Scientist: The nanobody covers a patch of its target where a helix, a loop and a strand come together. The target is an AsnC/Lrp ligand binding domain-containing protein, a transcription regulator from a Thorarchaeota archaeon.

Target sequence: MIVVKIFLTIKVEPNYTDTVLSQLRSFKEVSQTCLVDRGCYDIIAIIDVESFEDYRVFSVDTLAKLSHLEDYTSFITLGV

Starting nanobody, numbered sequentially along the chain: QVQLQESGGGLVQAGESLRLSCAASGGTLSDYIMGWFRQAPGKEREFVASIFWASGNTYAMDFVKGRFTISRDNSKNTLYLQMNSLKPEDTAVYYCAAGLVFMSRRSEEFYLYWGQGTQVTVSS

Predicted structure:
């Protein structure tokens, strides 16, 4: 059961967007990804987890180990 | 709660190097991203570089890339910023900051704990 949805905005090092996108799509926690053509972001990812603790663990064990991430910002939603 | 204390600032001449330190106390840092920010007189505070404490993964802004290196010593709970080839434009108060990994990498509003800052002045 999915209880927590996180909206993740991501800025990627130039020329590495396809690499990072492929890595993101390999994680079970990542349910959706969208490329963004303009603005401060390159990728928008949706993270679906059963609890906030699962997201916190994903962030430390997985997200923080990805190469080529210049920035990200998480927005935690309470379902809709 | 994490407490942060910067040291190592001072007056140097252009082209010289300086190493900043930030001692952290009050907890383990494994869930934290640590960063350096700077604020020149009359300007907004700006992000310089960050390191994920556990993984050691780093990122630095282009305006310091190749000149500044962020690092940490896990045994001393200390964050470092090695600043080489300093320019007068690098003159600022430098702040050490800590944020939680799940929140953000660069945006200062997501950094929860801040040091009081250390002055770096680069003369020509």
């Amino acid at each position: 059961m999915i209880v927590v949805k996180i909206f993740l905005t991501i800025k990627v090092e130039p020329n590495y967007t396809d690499t990072v996108l492929s890595q993101l799509r390999s994680f079970k926690e990542v349910s959706q990804t969208c490329l963004v053509d303009r603005g401060c972001y390159d990728i928008i990812a949706i993270i679906d987890v059963e609890s906030f603790e699962d997201y916190r663990v994903f962030s430390v064990d997985t997200l923080a180990k990805l190469s080529h991430l210049e920035d990200y910002t998480s927005f935690i939603t309470l379902g809709v | 709660q994490v407490q942060l204390q910067e040291s190592g600032g001072g007056l140097v001449q252009a082209g010289e190097s300086l190493r900043l330190s930030c001692a952290a106390s009050g907890g383990t840092l494994s869930d934290y991203i640590m960063g350096w920010f700077r604020q020149a007189p009359g300007k907004e505070r700006e992000f310089v570089a960050s390191i994920f404490w556990a993984s050691g993964n780093t990122y630095a802004m282009d305006f310091v890339k190749g000149r500044f290196t962020i690092s940490r010593d896990n045994s001393k709970n200390t964050l470092y910023l090695q600043m080489n080839s300093l320019k007068p434009e690098d003159t600022a108060v430098y702040y050490c900051a800590a944020g939680l990994v799940f929140m953000s990498r660069r945006s200062e509003e997501f950094y929860l704990y801040w040091g009081q800052g250390t002055q770096v002045t680069v003369s020509s």

How do the two meet?

Colleague: The binder's CDR3 runs along the target's strand from Glu70 to Ser74, CDR2 lies near target Ala64 and Leu66, and CDR1 reaches target Arg56. All structures here are computed, as is every effect on binding, and nothing is measured.

Scientist: Each variant is compared with the current lead, initially the starting design. Take valine 101 to phenylalanine with serine 104 to tyrosine, in CDR3. Val101 rests on target Ser59 and Val60, while Ser104 hydrogen-bonds to target Thr73 and the Tyr72 backbone.

Colleague: The modelled interface deteriorates sharply, and no reliable binding arrangement emerges. Either ring may be too large for its site.

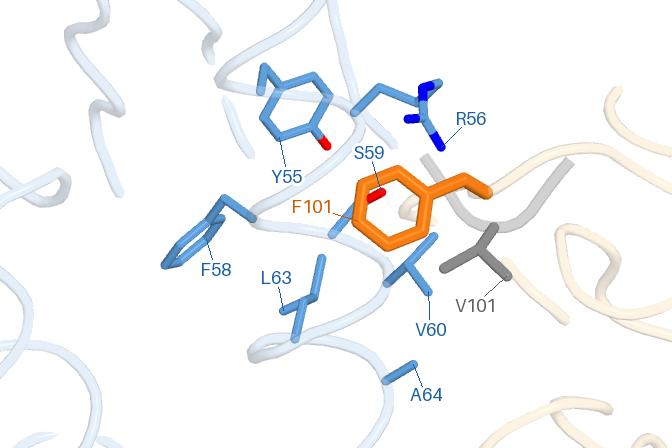
Valine 101 to phenylalanine, overlaid on the earlier pose near target Ser59 and Val60, with the old side chain gray, the new one orange and target residues blue. Each close-up shows one of several predicted models, with close polar atoms joined by dashes; the text follows the consensus of the predictions, so the two can differ.

Scientist: What about tyrosine 59 to lysine in CDR2, with phenylalanine 102 to tyrosine? Tyr59 lies against target Glu70, and Phe102 against target Phe52 and Tyr55.

Colleague: That is predicted to impair binding. Lys59 still touches Glu70 and adds a salt bridge to target Glu13, while Tyr102 keeps the old contacts. These contacts don't explain the decline.

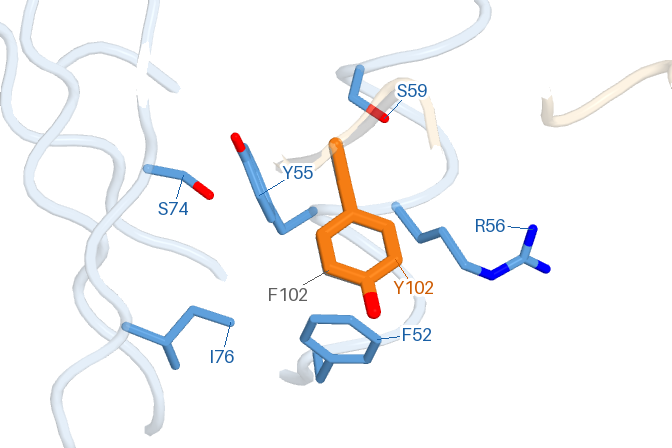
Phenylalanine 102 to tyrosine, beside target Phe52 and Tyr55.

Scientist: And serine 107 to arginine? This CDR3 serine only grazes target Asp71 and Thr73.

Colleague: Predicted binding is essentially unchanged. Arg107 hydrogen-bonds to Thr73, but backbone bonds from binder Phe102 to target Tyr55 and binder Met103 to target Ser74 disappear, perhaps cancelling the gain.

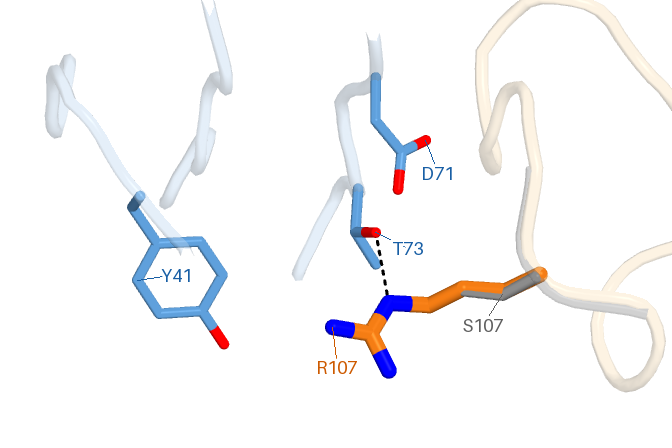
Serine 107 to arginine, near target Asp71 and Thr73.

Scientist: In CDR2, Ser55 hydrogen-bonds to the backbone of target Ala64, and Tyr59 touches target Glu70. What of serine 55 to tyrosine with tyrosine 59 to asparagine?

Colleague: The modelled interface deteriorates, and the binder's placement becomes uncertain. A ring at 55 may crowd the helix, or asparagine may cover Glu70 poorly.

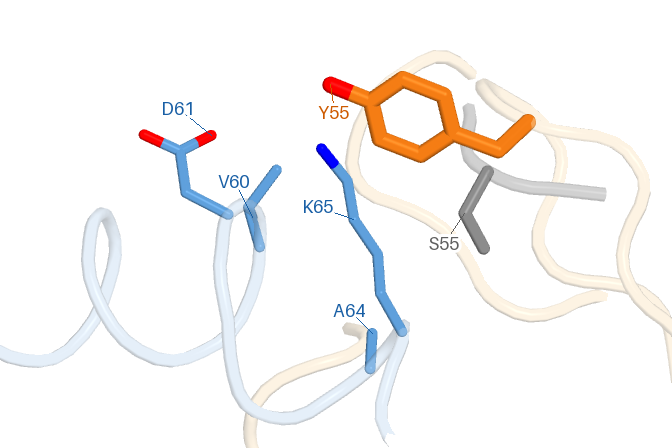
Serine 55 to tyrosine, by target Ala64 and Lys65.

Scientist: How does threonine 58 to serine fare? That CDR2 residue has no consistent contact with the target.

Colleague: It is predicted to improve binding, and becomes the current lead. Ser58 makes no lasting contact either, but its neighbour Asn57 gains a hydrogen bond to the backbone of target Ala64. Removing a methyl group may let the loop settle differently.

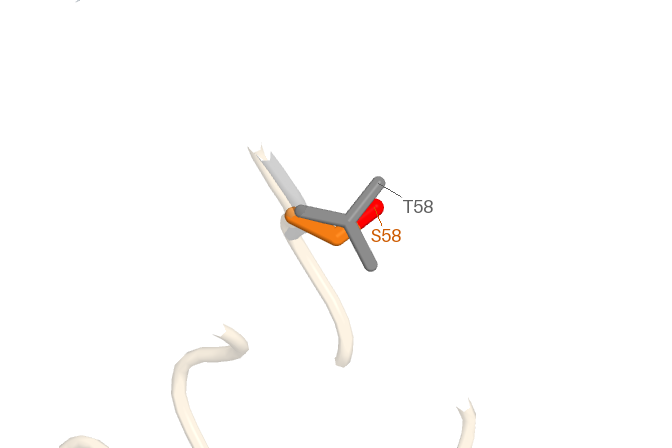
Threonine 58 to serine, with no target residue close enough to draw.

Scientist: Consider aspartate 31 to proline with serine 104 to isoleucine. Asp31, in CDR1, forms a salt bridge with target Arg56, and Ser104 bonds to target Tyr72 and Thr73.

Colleague: The pair is predicted to impair binding severely, leaving no trustworthy pose. A charge and a hydroxyl vanish together, so either loss could be responsible.

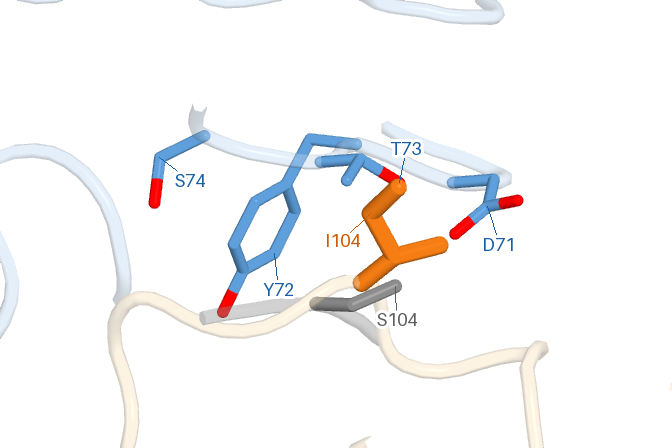
Serine 104 to isoleucine, overlaid on the earlier pose by target Tyr72 and Thr73.

Scientist: What does serine 104 to methionine do alone to that same contact with the strand?

Colleague: The modelled interface deteriorates greatly, with no dependable pose. This isolates position 104. Methionine is flexible, but it is longer and cannot reproduce the hydroxyl's hydrogen bonds, which probably help seat CDR3.

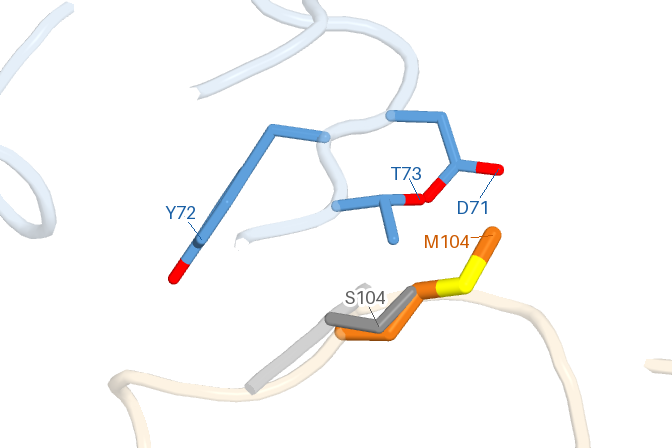
Serine 104 to methionine, beside target Asp71, Tyr72 and Thr73.

Scientist: And arginine 105 to glutamine? This CDR3 arginine lies on target Asp71 and Tyr72, bonds to the target's Leu69 backbone, and pairs its own backbone with Tyr72.

Colleague: Predicted binding weakens. Gln105 preserves those contacts and even adds a backbone bond to Asp71, so they offer no explanation. Positive charge may matter beside the target's acidic Glu70 and Asp71.

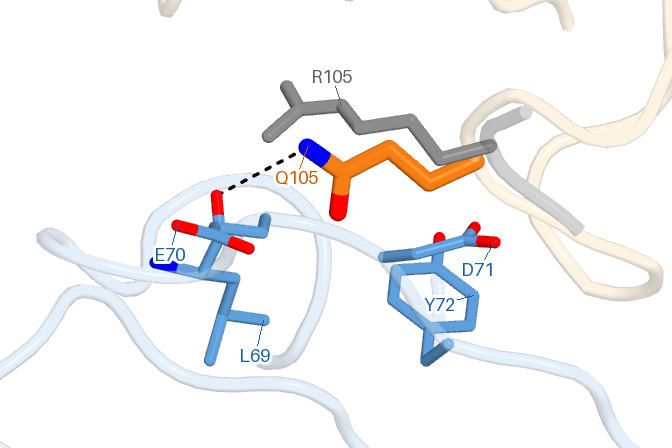
Arginine 105 to glutamine, along target Leu69 to Tyr72.

Scientist: How about serine 104 to glutamate, where the hydroxyl again bonds to target Tyr72 and Thr73?

Colleague: A large loss of binding is predicted, and the pose is unresolved. Polarity alone is evidently insufficient. Like the other replacements here, glutamate is bigger than serine, suggesting a tight site, and it also brings negative charge near target Asp71.

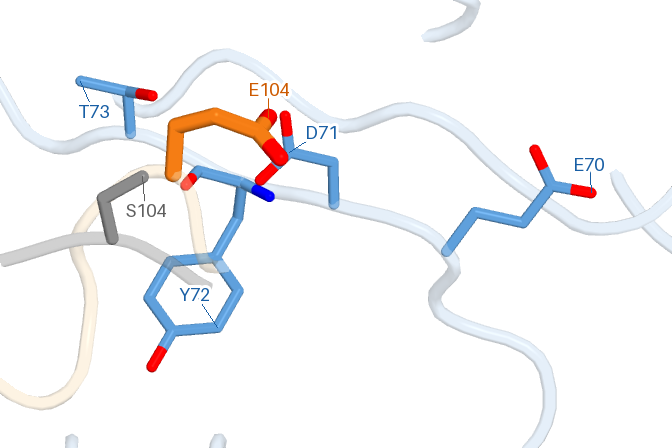
Serine 104 to glutamate, overlaid on the earlier pose near target Asp71 and Thr73.

Scientist: Take tyrosine 59 to serine with arginine 106 to leucine. Tyr59 covers target Glu70, while Arg106 rests on target Asp71 and bonds to it through its backbone.

Colleague: The modelled interface deteriorates badly. Ser59 loses steady contact, although Leu106 keeps the backbone bond and touches both acidic residues. The lost ring, the lost charge or both may be the cause.

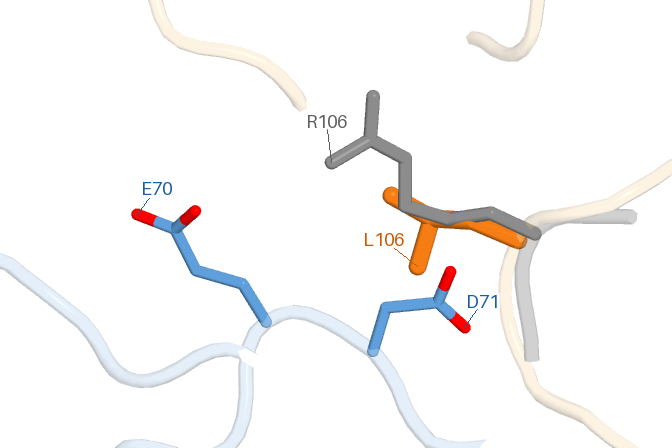
Arginine 106 to leucine, against target Glu70 and Asp71.

Scientist: What about phenylalanine 52 to threonine with phenylalanine 102 to serine? The binder's Phe52, in CDR2, touches target Ala64 and Tyr72. Its Phe102 touches target Phe52, Tyr55 and Ile76.

Colleague: The modelled interface improves, making this the current lead. Thr52 retains Ala64, and Ser102 touches Tyr55, with backbone bonds to it and target Ser74. Binder Val101 now reaches Ala64, while Asn57 loses its bond there. Less bulk may let the loops fit closer, though neither replacement can be credited separately.

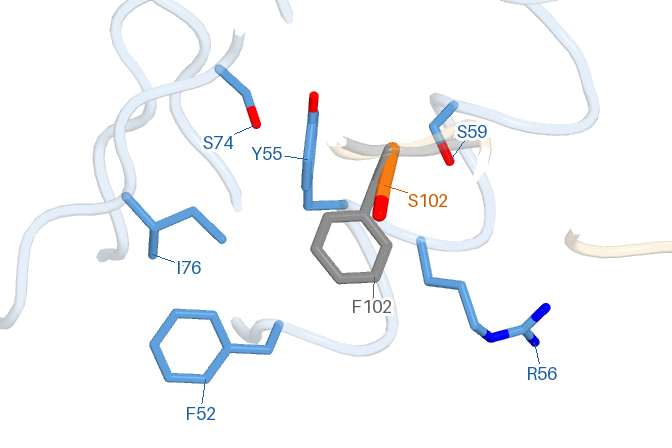
Phenylalanine 102 to serine, near target Phe52, Tyr55 and Ser74.

Scientist: And asparagine 57 to aspartate with tyrosine 59 to arginine? Asn57 bonds to the backbone of target Leu66, and Tyr59 lies on target Glu70.

Colleague: They are predicted to impair binding heavily. Arg59 bonds to the backbones of target Leu66 and Leu69, and binder Arg105 and Arg106 gain bonds too. But Asp57 only brushes target Ala64, and binder Thr52, Ser55 and Val101 all lose hold of that residue. Contact around Ala64 may be worth more than the new bonds.

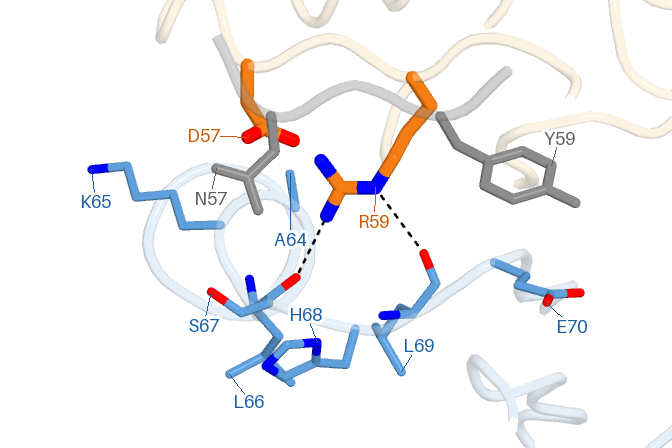
Asparagine 57 to aspartate and tyrosine 59 to arginine, near target Ala64, Leu66 and Leu69.

Scientist: What does serine 107 to arginine do in this lead, where the serine still just skims target Asp71 and Thr73?

Colleague: The modelled interface holds level. Arginine merely skims them too, so this position appears peripheral.

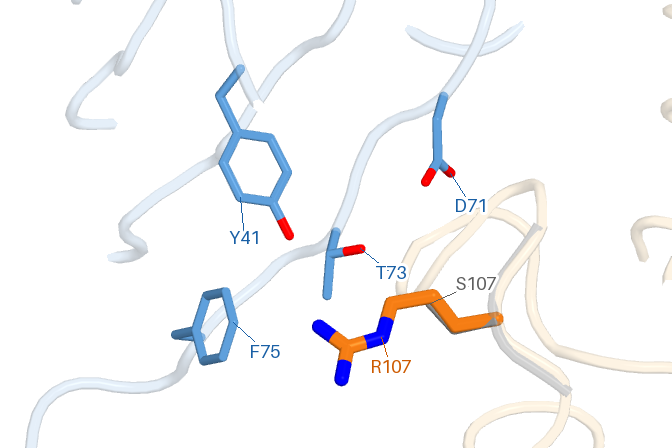
Serine 107 to arginine, beside target Asp71, Thr73 and Phe75.

Scientist: Consider aspartate 31 to glutamate with tyrosine 59 to tryptophan. The originals pair with target Arg56 and cover target Glu70, respectively.

Colleague: This variant is predicted to impair binding. Glu31 loses the salt bridge, and Trp59 leaves Glu70, making only faint contact with target Ala64 and Leu69. Similar chemistry in a larger side chain may not preserve the fit.

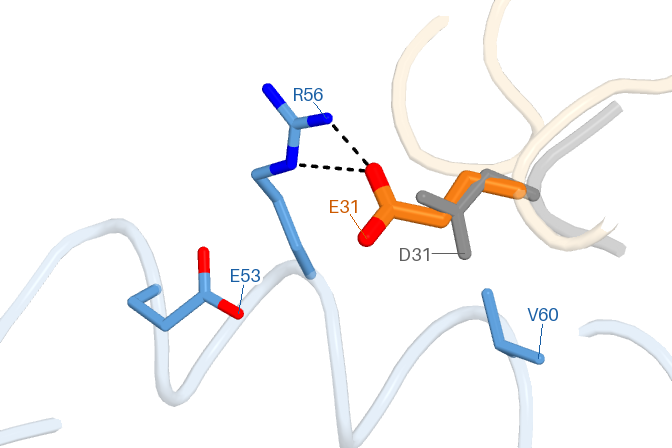
Aspartate 31 to glutamate, near target Arg56 and Val60.

Scientist: What of alanine 54 to serine with serine 102 to phenylalanine? Ala54, in CDR2, hardly meets target Val60. Ser102 touches target Tyr55 and makes backbone bonds to it and Ser74.

Colleague: The pair is predicted to improve binding and is carried forward as the current lead. Ser54 only grazes target Ala64, but the restored Phe102 occupies a different site, among target Leu8, Leu63, Ala64, Leu69 and Tyr72. Binder Met103 takes over contact with target Phe52. Target Arg56 now meets binder Leu100 and the Val101 backbone, while Asp31's salt bridge and Val101's bond to Tyr72 disappear. Burying the ring plausibly helps, perhaps in room left by the smaller residue at binder position 52, but Ser54 may contribute.

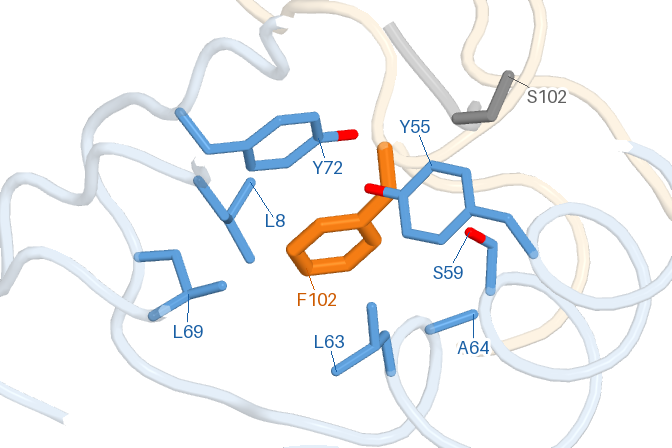
Serine 102 to phenylalanine, among target Leu8, Leu63, Leu69 and Tyr72.

Scientist: And aspartate 31 to glycine with serine 104 to isoleucine? Asp31 now rests on target Val60, and Ser104 retains its bonds to target Tyr72 and Thr73.

Colleague: The modelled interface deteriorates drastically, and no convincing pose remains. Given the single replacements at 104, isoleucine is the likelier cause, though glycine's effect is not isolated.

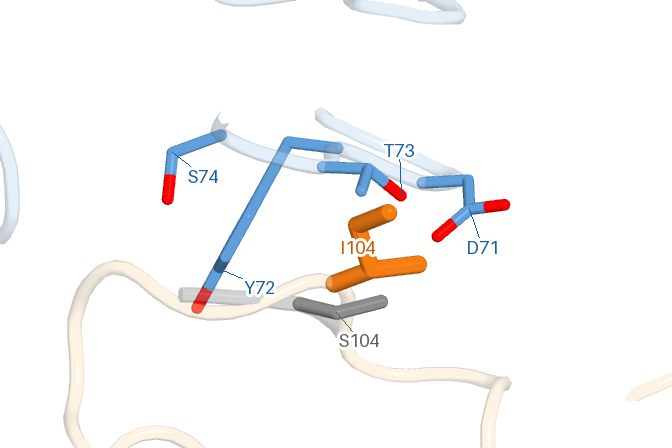
Serine 104 to isoleucine, overlaid on the earlier pose along target Asp71 to Ser74.

Scientist: How does isoleucine 33 to valine fare? This CDR1 residue has only marginal contact with target Tyr72.

Colleague: It is predicted to impair binding. Valine touches Tyr72 just as lightly, so the contacts give no reason. Isoleucine might support the neighbouring loops.

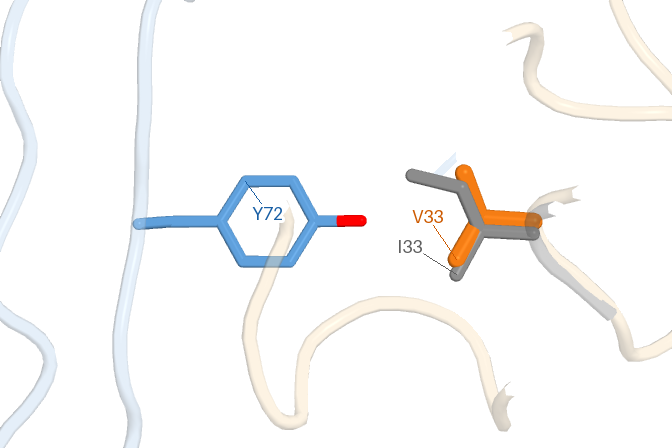
Isoleucine 33 to valine, near target Tyr72.

Scientist: What about phenylalanine 102 to leucine with arginine 105 to lysine? Phe102 fills the hydrophobic site by target Leu63 and Leu69, and Arg105 lies along target Asp71 and Tyr72.

Colleague: Predicted binding falls steeply, with no credible pose. Both replacements are conservative, yet leucine may underfill the site, and lysine lacks arginine's flat, hydrogen-bonding head. Their effects cannot be separated.

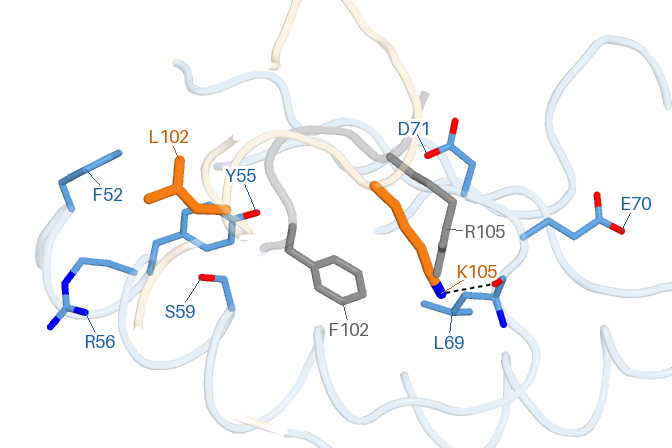
Phenylalanine 102 to leucine and arginine 105 to lysine, near target Tyr55, Leu69 and Asp71.

Scientist: Which design comes out best overall?

Colleague: The one combining phenylalanine 52 to threonine, alanine 54 to serine and threonine 58 to serine, with Phe102 restored. Its modelled interface is confident and far better than the starting one.

Its sequence: QVQLQESGGGLVQAGESLRLSCAASGGTLSDYIMGWFRQAPGKEREFVASITWSSGNSYAMDFVKGRFTISRDNSKNTLYLQMNSLKPEDTAVYYCAAGLVFMSRRSEEFYLYWGQGTQVTVSS

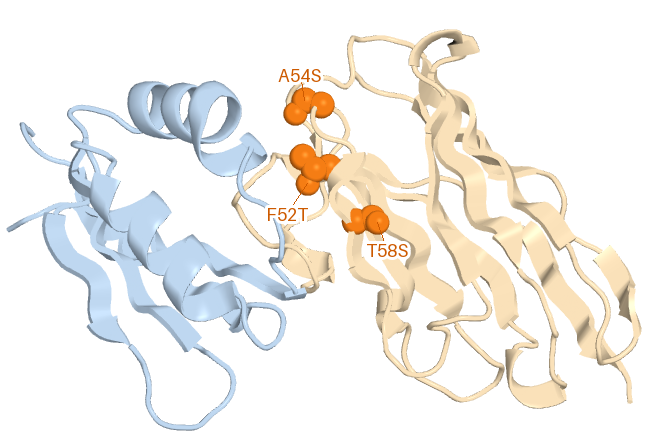
The whole final complex, with the target pale blue, the binder pale orange and side chains that differ from the start as orange spheres.

Scientist: So what does this target want from a binder?

Colleague: The predictions favor a CDR3 whose backbone pairs with the target's strand at Tyr72 and Ser74. Binder position 104 needs a small hydroxyl, and arginines at 105 and 106 suit the acidic stretch, with Arg106 forming salt bridges to target Glu70 and Asp71. Binder Phe102 fills the hydrophobic site between helix and strand, flanked by Val101 on the helix and Met103 against target Phe52 and Ile76.

In CDR2, they favor small polar residues at 52, 54 and 58, with Ser55 and Asn57 bonding to the target's backbone. Tyr59 is worth keeping, since every variant replacing it fares worse, although always alongside another change. Above all, the predictions argue against larger side chains at binder position 104, and also against shortening Ile33, replacing Arg105, or trading contact around target Ala64 for hydrogen bonds elsewhere.